The target is a thioredoxin-dependent peroxiredoxin from Thermodesulfobacteriota.

Target sequence: MSDPYIPVEGDLAPAFSLPASDGRLLGPKDFTGKWLVVYFYPKDSTSGCTTEAVEFSALVPEFEKLGASVVGVSRDSLGSHAKFIAKQQLTIPLLSDVGKLAIESYGAWREKTLYGKVSLGVVRSTFLIGPDGRVARAWPKVAKAAGHAQEVLEALRELRENTKEA

Starting minibinder sequence: GESRKEIDERLIKKAIKGMYENDFGIDEKEAEKIAEVLRKFAKENEKETDDDKLHMRMIDIFIEEFQ

Predicted structure:
């Protein structure tokens, strides 16, 4: 697999409309005028993905104060998402992308290496989308799940300060 | 030294550790199922003494059967 295109700052956020754990169909168009965090993760109920989801959920009130919503995206079914949410008491919508529509358009479906062997999979990544529907900040590969949600929150604060002064 | 069974378990642990470290999205339940499959493989190949070859075959099995 050759290198996929990964959206960068300034790009229009690739469109999608995916089933969400809360019963809605959600995509970037539903958040026009607001900030949106879209994070991609490999699989429900795994250690890194649990840490990431729990930390984002804990910070939802802080994101809301800044006019932002957070959604997570994986290939898992809505049934899997429901179990994950119930077990961890998550407060963010999880979107089911079985067909890899958003996953591929955001460049999150890439080669992964295990002891020199190549496999394809979802690479942990995050996109902060501004009120204009454009990518304001991208994390094309999140190396460490712990602390990432706070990092995104701080980036949002910084971007809101710069936007107000411009 | 290390018995064949002890070597096989070390190779299996190494494979699973790599899966976690490289974010292949396995949980504890999947890790146990993978370990079970890899133990069967190791027993079926107990005459093989090239540990690197066995380890790489374990990685092939993971990619082919669990990805």
């Amino acid at each position: 697999m050759s290198d996929p295109y990964i959206p960068v700052e300034g790009d229009l956020a690739p469109a999608f409309s995916l089933p969400a754990s809360d019963g809605r169909l959600l995509g970037p168009k539903d958040f026009t005028g607001k900030w949106l965090v879209v994070y991609f993760y490999p699989k429900d109920s795994t250690s890194g993905c649990t840490t990431e989801a729990v930390e984002f959920s804990a910070l939802v009130p802080e994101f809301e104060k800044l006019g932002a919503s957070v959604v997570g995206v994986s290939r898992d079914s809505l049934g899997s998402h429901a179990k994950f949410i119930a077990k961890q008491q998550l407060t963010i919508p999880l979107l089911s992308d079985v067909g890899k529509l958003a996953i591929e358009s955001y460049g999150a479906w890439r080669e992964k290496t295990l002891y020199g062997k190549v496999s394809l999979g979802v690479v942990r990544s995050t996109f902060l989308i501004g009120p204009d529907g454009r990518v304001a900040r991208a994390w094309p590969k999140v190396a460490k799940a712990a602390g990432h949600a706070q990092e995104v929150l701080e980036a949002l604060r910084e971007l809101r300060e710069n936007t107000k002064e411009a | 030294g290390e018995s064949r069974k002890e070597i096989d378990e070390r190779l299996i642990k190494k494979a699973i550790k790599g899966m976690y470290e490289n974010d292949f999205g396995i949980d504890e339940k999947e890790a146990e199922k993978i370990a079970e499959v890899l133990r069967k493989f190791a027993k079926e190949n107990e005459k093989e003494t090239d540990d690197d070859k066995l380890h790489m075959r374990m990685i092939d099995i993971f990619i082919e059967e669990f990805q």

All structures and binding effects described here come from computational prediction, and none is measured.

The first variant carries p.Asp23Glu in the binder, and the modelled interaction gets stronger. In this loop position, both acids form a salt bridge with target Arg124 and a backbone hydrogen bond with target Lys112. Binder Asn22 now gains its own backbone hydrogen bond to that lysine. Glutamate's extra methylene may let the loop settle more comfortably while the charge still reaches the arginine. This variant becomes the parent, the design on which further edits are made.

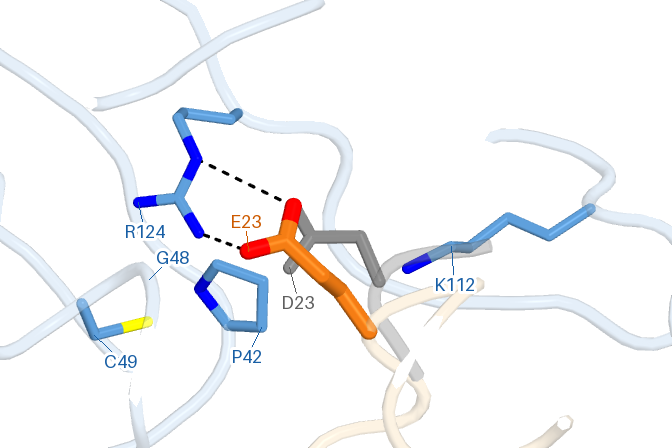
The p.Asp23Glu edit near target Lys112 and Arg124, with the old side chain in gray, the new one in orange and target residues in blue. Throughout, dashed lines are the polar contacts of just the one model drawn; only those that persist from model to model count as bonds in the text.

With p.Glu23Asp + p.Glu30Leu, predicted binding is weaker. Asp23 keeps the same target partners, but binder Asn22 loses its hydrogen bond to target Lys112. In helix 2, Glu30 forms a salt bridge with target Lys43, whereas the uncharged leucine finds no lasting contact. Either loss could contribute, and the parent stays as it is.

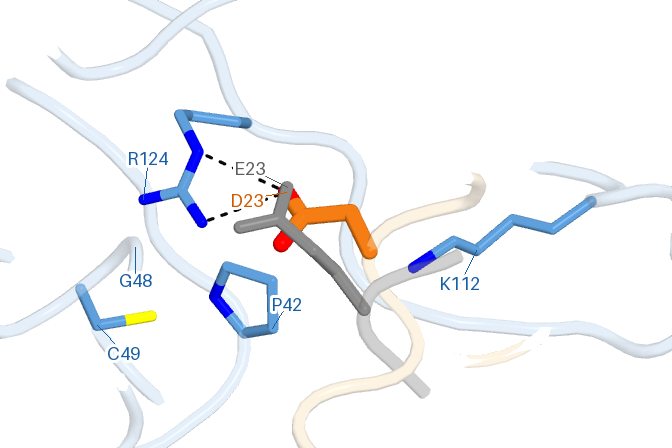
The p.Glu23Asp edit beside target Pro42, Lys112 and Arg124.

Next, p.Asn22Lys comes out far behind in the prediction. The parent's Asn22, at the end of helix 1, makes the backbone hydrogen bond to target Lys112; with lysine in its place, the binder cannot be reliably positioned on the target. A long, positive side chain may be unwelcome so close to a target lysine. Asn22 stays.

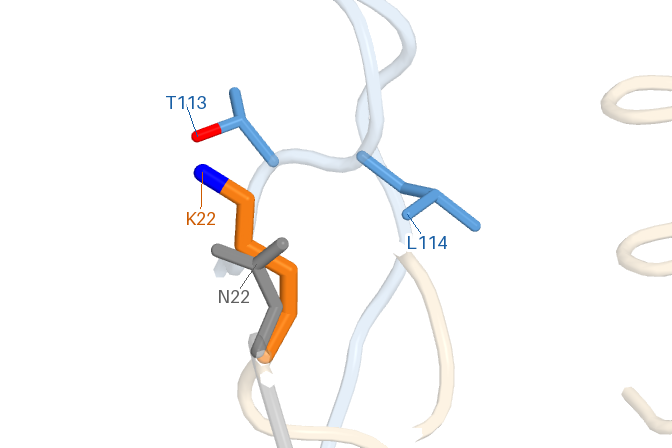
The p.Asn22Lys edit, overlaid on the parent's pose, near target Thr113 and Leu114.

Predicted affinity decreases sharply with p.Asp60Trp. Asp60 on helix 3 forms a salt bridge with target Lys117, and tryptophan replaces that charge with a bulky ring. The variant has no dependable binding geometry, so lost charge pairing and crowding are both only possible explanations. The edit is dropped.

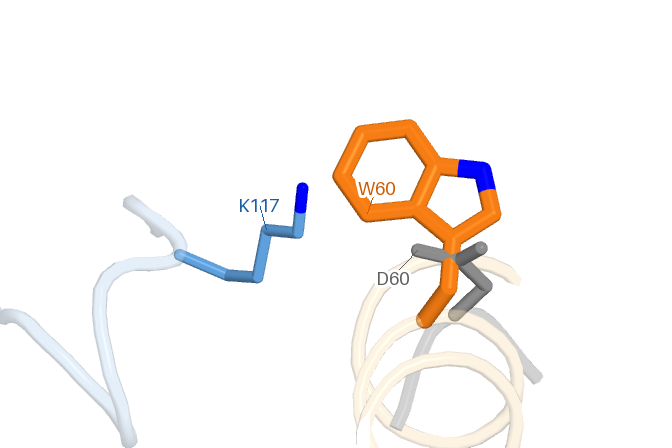
The p.Asp60Trp edit beside target Lys117.

The pair p.Ile26Val + p.His55Phe comes out ahead in the prediction. Loop residue 26 only grazes target Lys43 and Thr46, whether it is isoleucine or valine. On helix 3, Phe55 rests against target Tyr115 as the histidine does. A less polar ring may suit the tyrosine better, but the partners are unchanged and neither edit is tested alone. Both pass into the new parent.

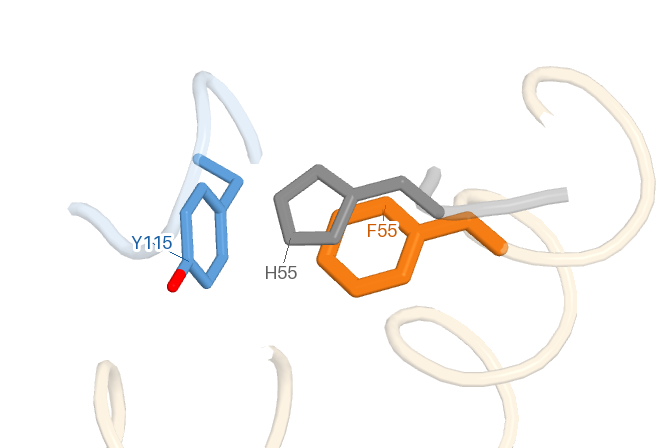
The p.His55Phe edit next to target Tyr115.

For p.Asn22Gly + p.Phe55His, the modelled interaction gets much weaker. The edits replace the binder asparagine that bonds to target Lys112 and return the more polar ring to the position facing target Tyr115. Glycine could also loosen the end of helix 1, but the predicted placement is too uncertain to show which change matters. Neither is kept.

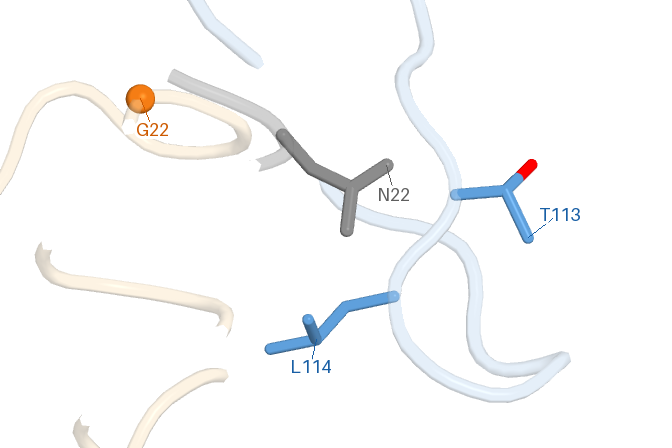
The p.Asn22Gly edit, superimposed on the parent's pose, with target Thr113 and Leu114.

The edit p.Glu23Leu is expected to hurt badly. Leucine could still make a backbone hydrogen bond, as Glu23 does with target Lys112, but it cannot form the salt bridge with target Arg124. No convincing complex emerges, which suggests that the negative charge helps anchor this loop. The parent keeps its glutamate.

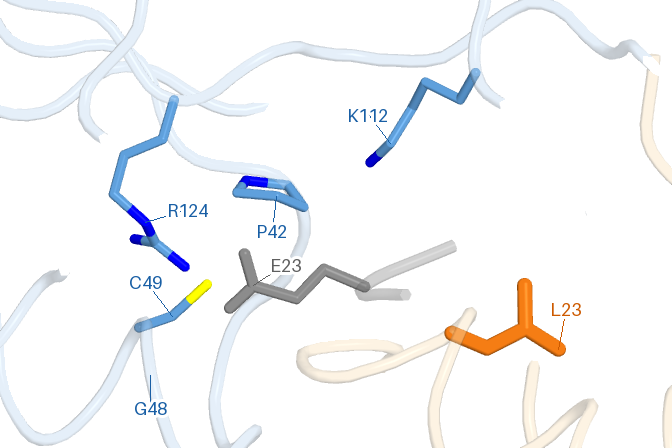
The p.Glu23Leu edit, placed on the parent's pose, near target Lys112 and Arg124.

With p.Glu23Arg + p.Phe24Met, predicted binding is far weaker. Arginine puts a positive charge where the parent pairs with target Arg124, and methionine replaces a loop ring that lies against target Lys112, Thr113 and Leu114. The binder's placement becomes uncertain. Repulsion between the arginines is plausible, although the pair cannot tell us what methionine does alone. The parent is unchanged.

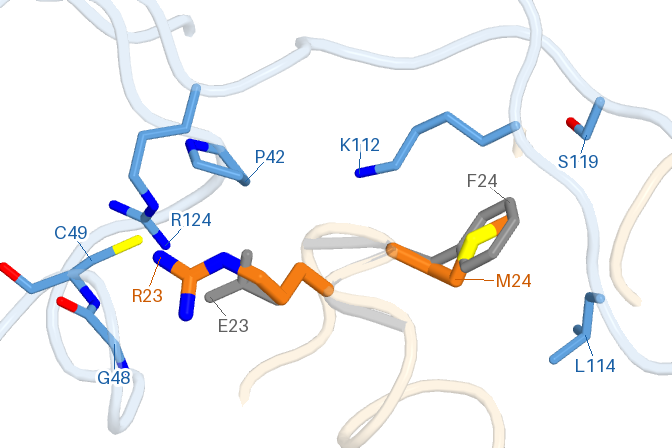
The p.Glu23Arg + p.Phe24Met edits, overlaid on the parent's pose, with target Lys112, Leu114 and Arg124.

Predicted affinity decreases steeply with p.Gly18Glu. Gly18, in helix 1, sits at the edge of contact with target Leu114 and Tyr115, and the glutamate variant finds no reliable position on the target. There may be little room here for a side chain, especially a charged one beside these largely nonpolar groups. Glycine is retained.

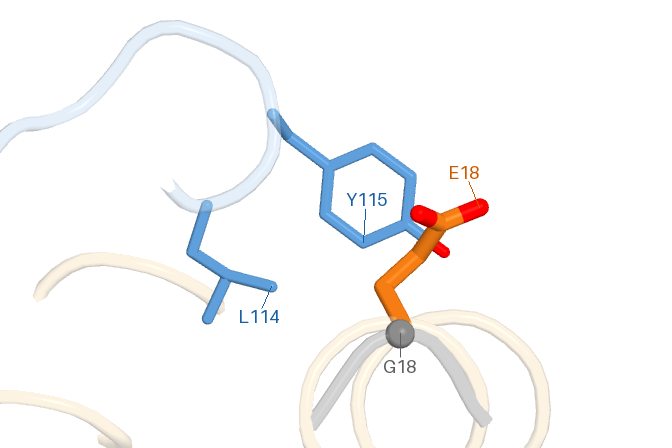
The p.Gly18Glu edit, shown on the parent's pose, near target Leu114 and Tyr115.

On its own, p.Phe24Met makes the modelled interaction much stronger. Methionine keeps the packing against target Lys112 and Leu114 but gives up the ring's contact with target Thr113. Binder Asn22 also loses its hydrogen bond to the lysine and now lies against target Leu114. These contacts do not readily explain the gain, though a flexible nonpolar chain may fit the target strand better than a rigid ring. The result also points to Arg23 as the trouble in the preceding Met24 variant. This design becomes the parent.

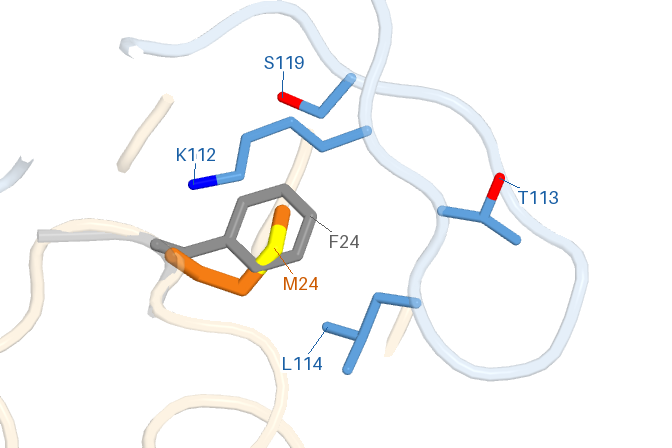
The p.Phe24Met edit beside target Lys112, Thr113, Leu114 and Ser119.

The combination p.Asn22Lys + p.Glu64Lys comes out well behind in the prediction, without a trustworthy bound arrangement. In the parent, Asn22 touches target Leu114, while Glu64 on helix 3 has no persistent target partner. Both edits add positive charge to a binder facing a lysine-rich site. Lys22 is already unfavorable alone in an earlier parent, so Lys64 need not be responsible. Both are discarded.

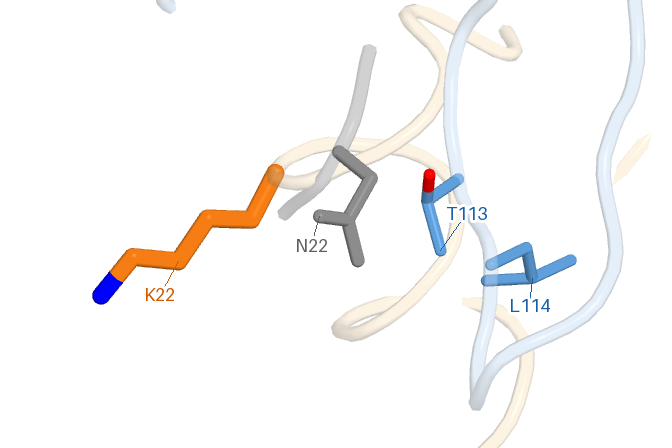
The p.Asn22Lys edit, laid over the parent's pose, near target Thr113 and Leu114.

Applied to this parent, p.Glu23Asp makes predicted binding much weaker. Aspartate retains the glutamate's packing against target Pro42, its backbone hydrogen bond with target Lys112 and its salt bridge with target Arg124. Elsewhere, binder Ile63 loses contact with target Lys117, while binder Asp27 and Gln67 gain packing against target Ser45 and Ser119, respectively. The shorter acid may keep its partners at the cost of shifting the whole binder. Glu23 remains.

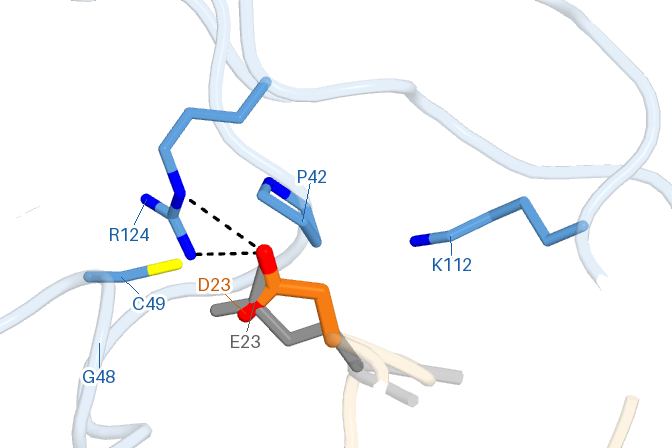
The p.Glu23Asp edit among target Pro42, Lys112 and Arg124.

The variant p.Asp8Tyr + p.Asp27Thr is expected to hurt binding considerably. Residue 8, in helix 1, has no stable target contact before or after. In the loop, Asp27 brushes target Lys43, Asp44 and Thr46, whereas threonine brushes target Asp44, Ser45 and Thr46. Binder Glu23 also loses its packing against target Pro42. Removing two negative charges may reduce attraction to this basic site, but such small contact changes leave the size of the loss unexplained. The parent stands.

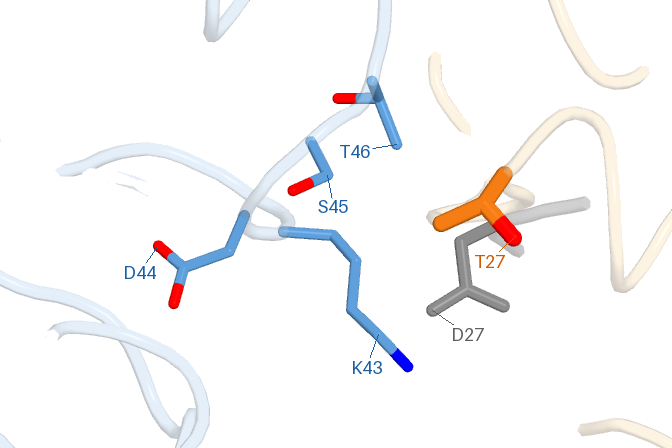
The p.Asp27Thr edit near target Lys43, Asp44, Ser45 and Thr46.

Combining p.Asp8Tyr + p.Asn22Lys greatly decreases predicted affinity. Asp8 has no regular target partner to lose, while Asn22 sits against target Leu114. As with the other Lys22 variants, the binder's position is unresolved, making lysine the likelier cause without clearing the tyrosine. Neither edit goes forward.

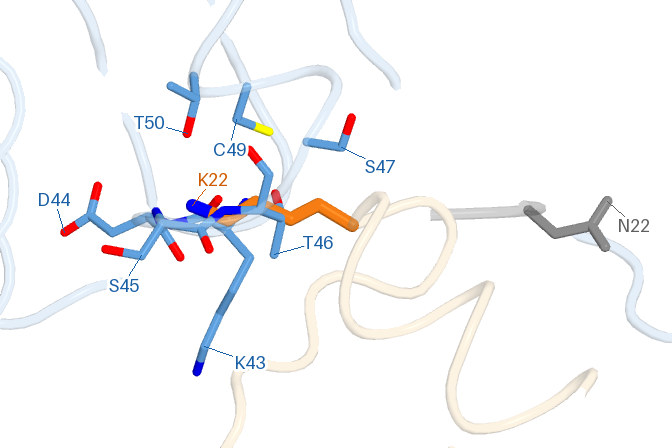
The p.Asn22Lys edit, with the variant overlaid on the parent's pose and target Lys43, Asp44, Thr46 and Cys49 among the residues drawn.

With p.Asp27Tyr + p.Ile59Ala, the modelled interaction gets far weaker, and no credible complex forms. Ile59 on helix 3 nestles against target Leu114, Tyr115 and Lys117, a surface that alanine is probably too small to cover. Tyrosine meanwhile adds bulk where Asp27 only skims the target loop around Asp44. The two effects cannot be separated, and the parent is retained.

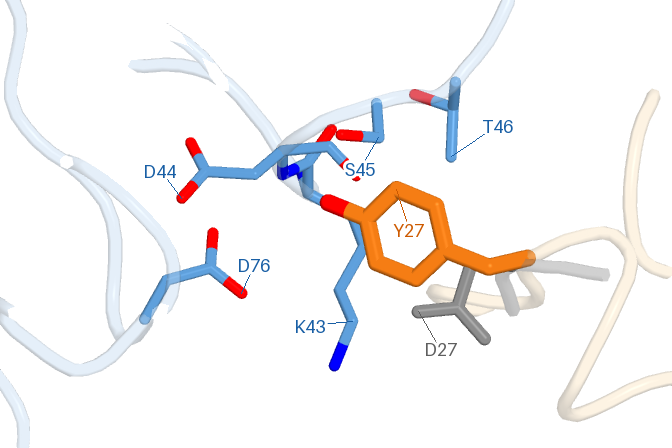
The p.Asp27Tyr edit, superimposed on the parent's pose, near target Lys43, Asp44, Ser45 and Thr46.

The pair p.Asn22Asp + p.Gly25Gln falls far behind in the prediction, with the binder's placement again in doubt. Aspartate brings a charge to the position touching target Leu114. Glutamine replaces a loop glycine that lightly contacts target Lys43 and may allow a turn that other residues resist. Either could disturb the loop, and neither is adopted.

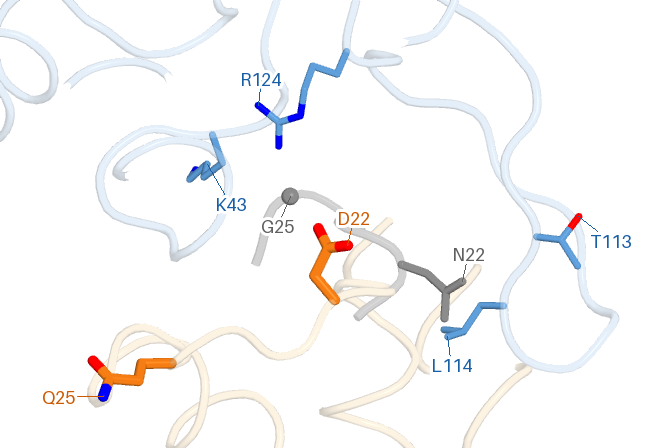
The p.Asn22Asp + p.Gly25Gln edits, laid over the parent's pose, with target Lys43, Thr113, Leu114 and Arg124.

The best design overall carries p.Asp23Glu + p.Phe24Met + p.Ile26Val + p.His55Phe. Its predicted binding is much stronger than that of the starting design, and its interface is modelled with confidence.

Final sequence: GESRKEIDERLIKKAIKGMYENEMGVDEKEAEKIAEVLRKFAKENEKETDDDKLFMRMIDIFIEEFQ

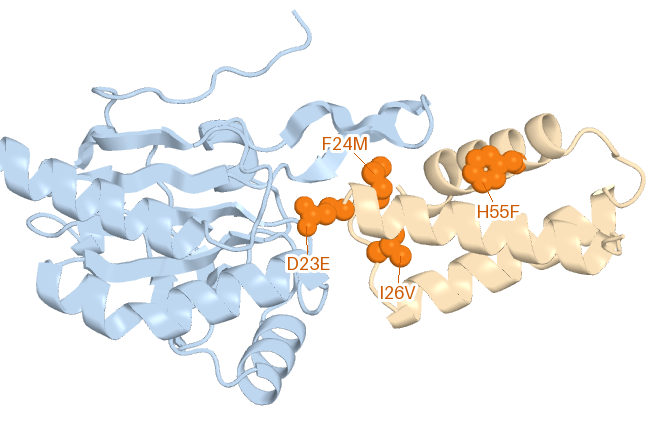
The final complex, with the target in pale blue, the binder in pale orange and side chains that differ from the start as orange spheres.

Against this target, the predictions favor nonpolar packing around target Leu114 and Tyr115, flanked by acids that meet the target's positive charges. The clearest preferences lie in the binder loop: glutamate at 23, reaching target Arg124, and flexible methionine at 24, against target Lys112 and Leu114. Binder Asp60 pairs with target Lys117, and binder Glu30 with target Lys43, although Glu30 is never changed alone.

Helix 3 supplies a hydrophobic face through Phe55, Met56, Ile59, Phe62 and Ile63, covering target Leu114, Tyr115, Lys117 and Ser119. Binder Lys14 also holds target Tyr115, and binder Gln67 hydrogen-bonds to target Ser119. Most of these roles rest on modelled contacts alone, and Phe55 shares its credit with Val26.

The predictions favor keeping binder Gly18 and Asn22, and disfavor a shorter, neutral or positive side chain at 23, lysine at 22 and tryptophan at 60. On the weaker evidence of paired edits, they also argue against replacing binder Gly25 or Asp27, or shrinking Ile59.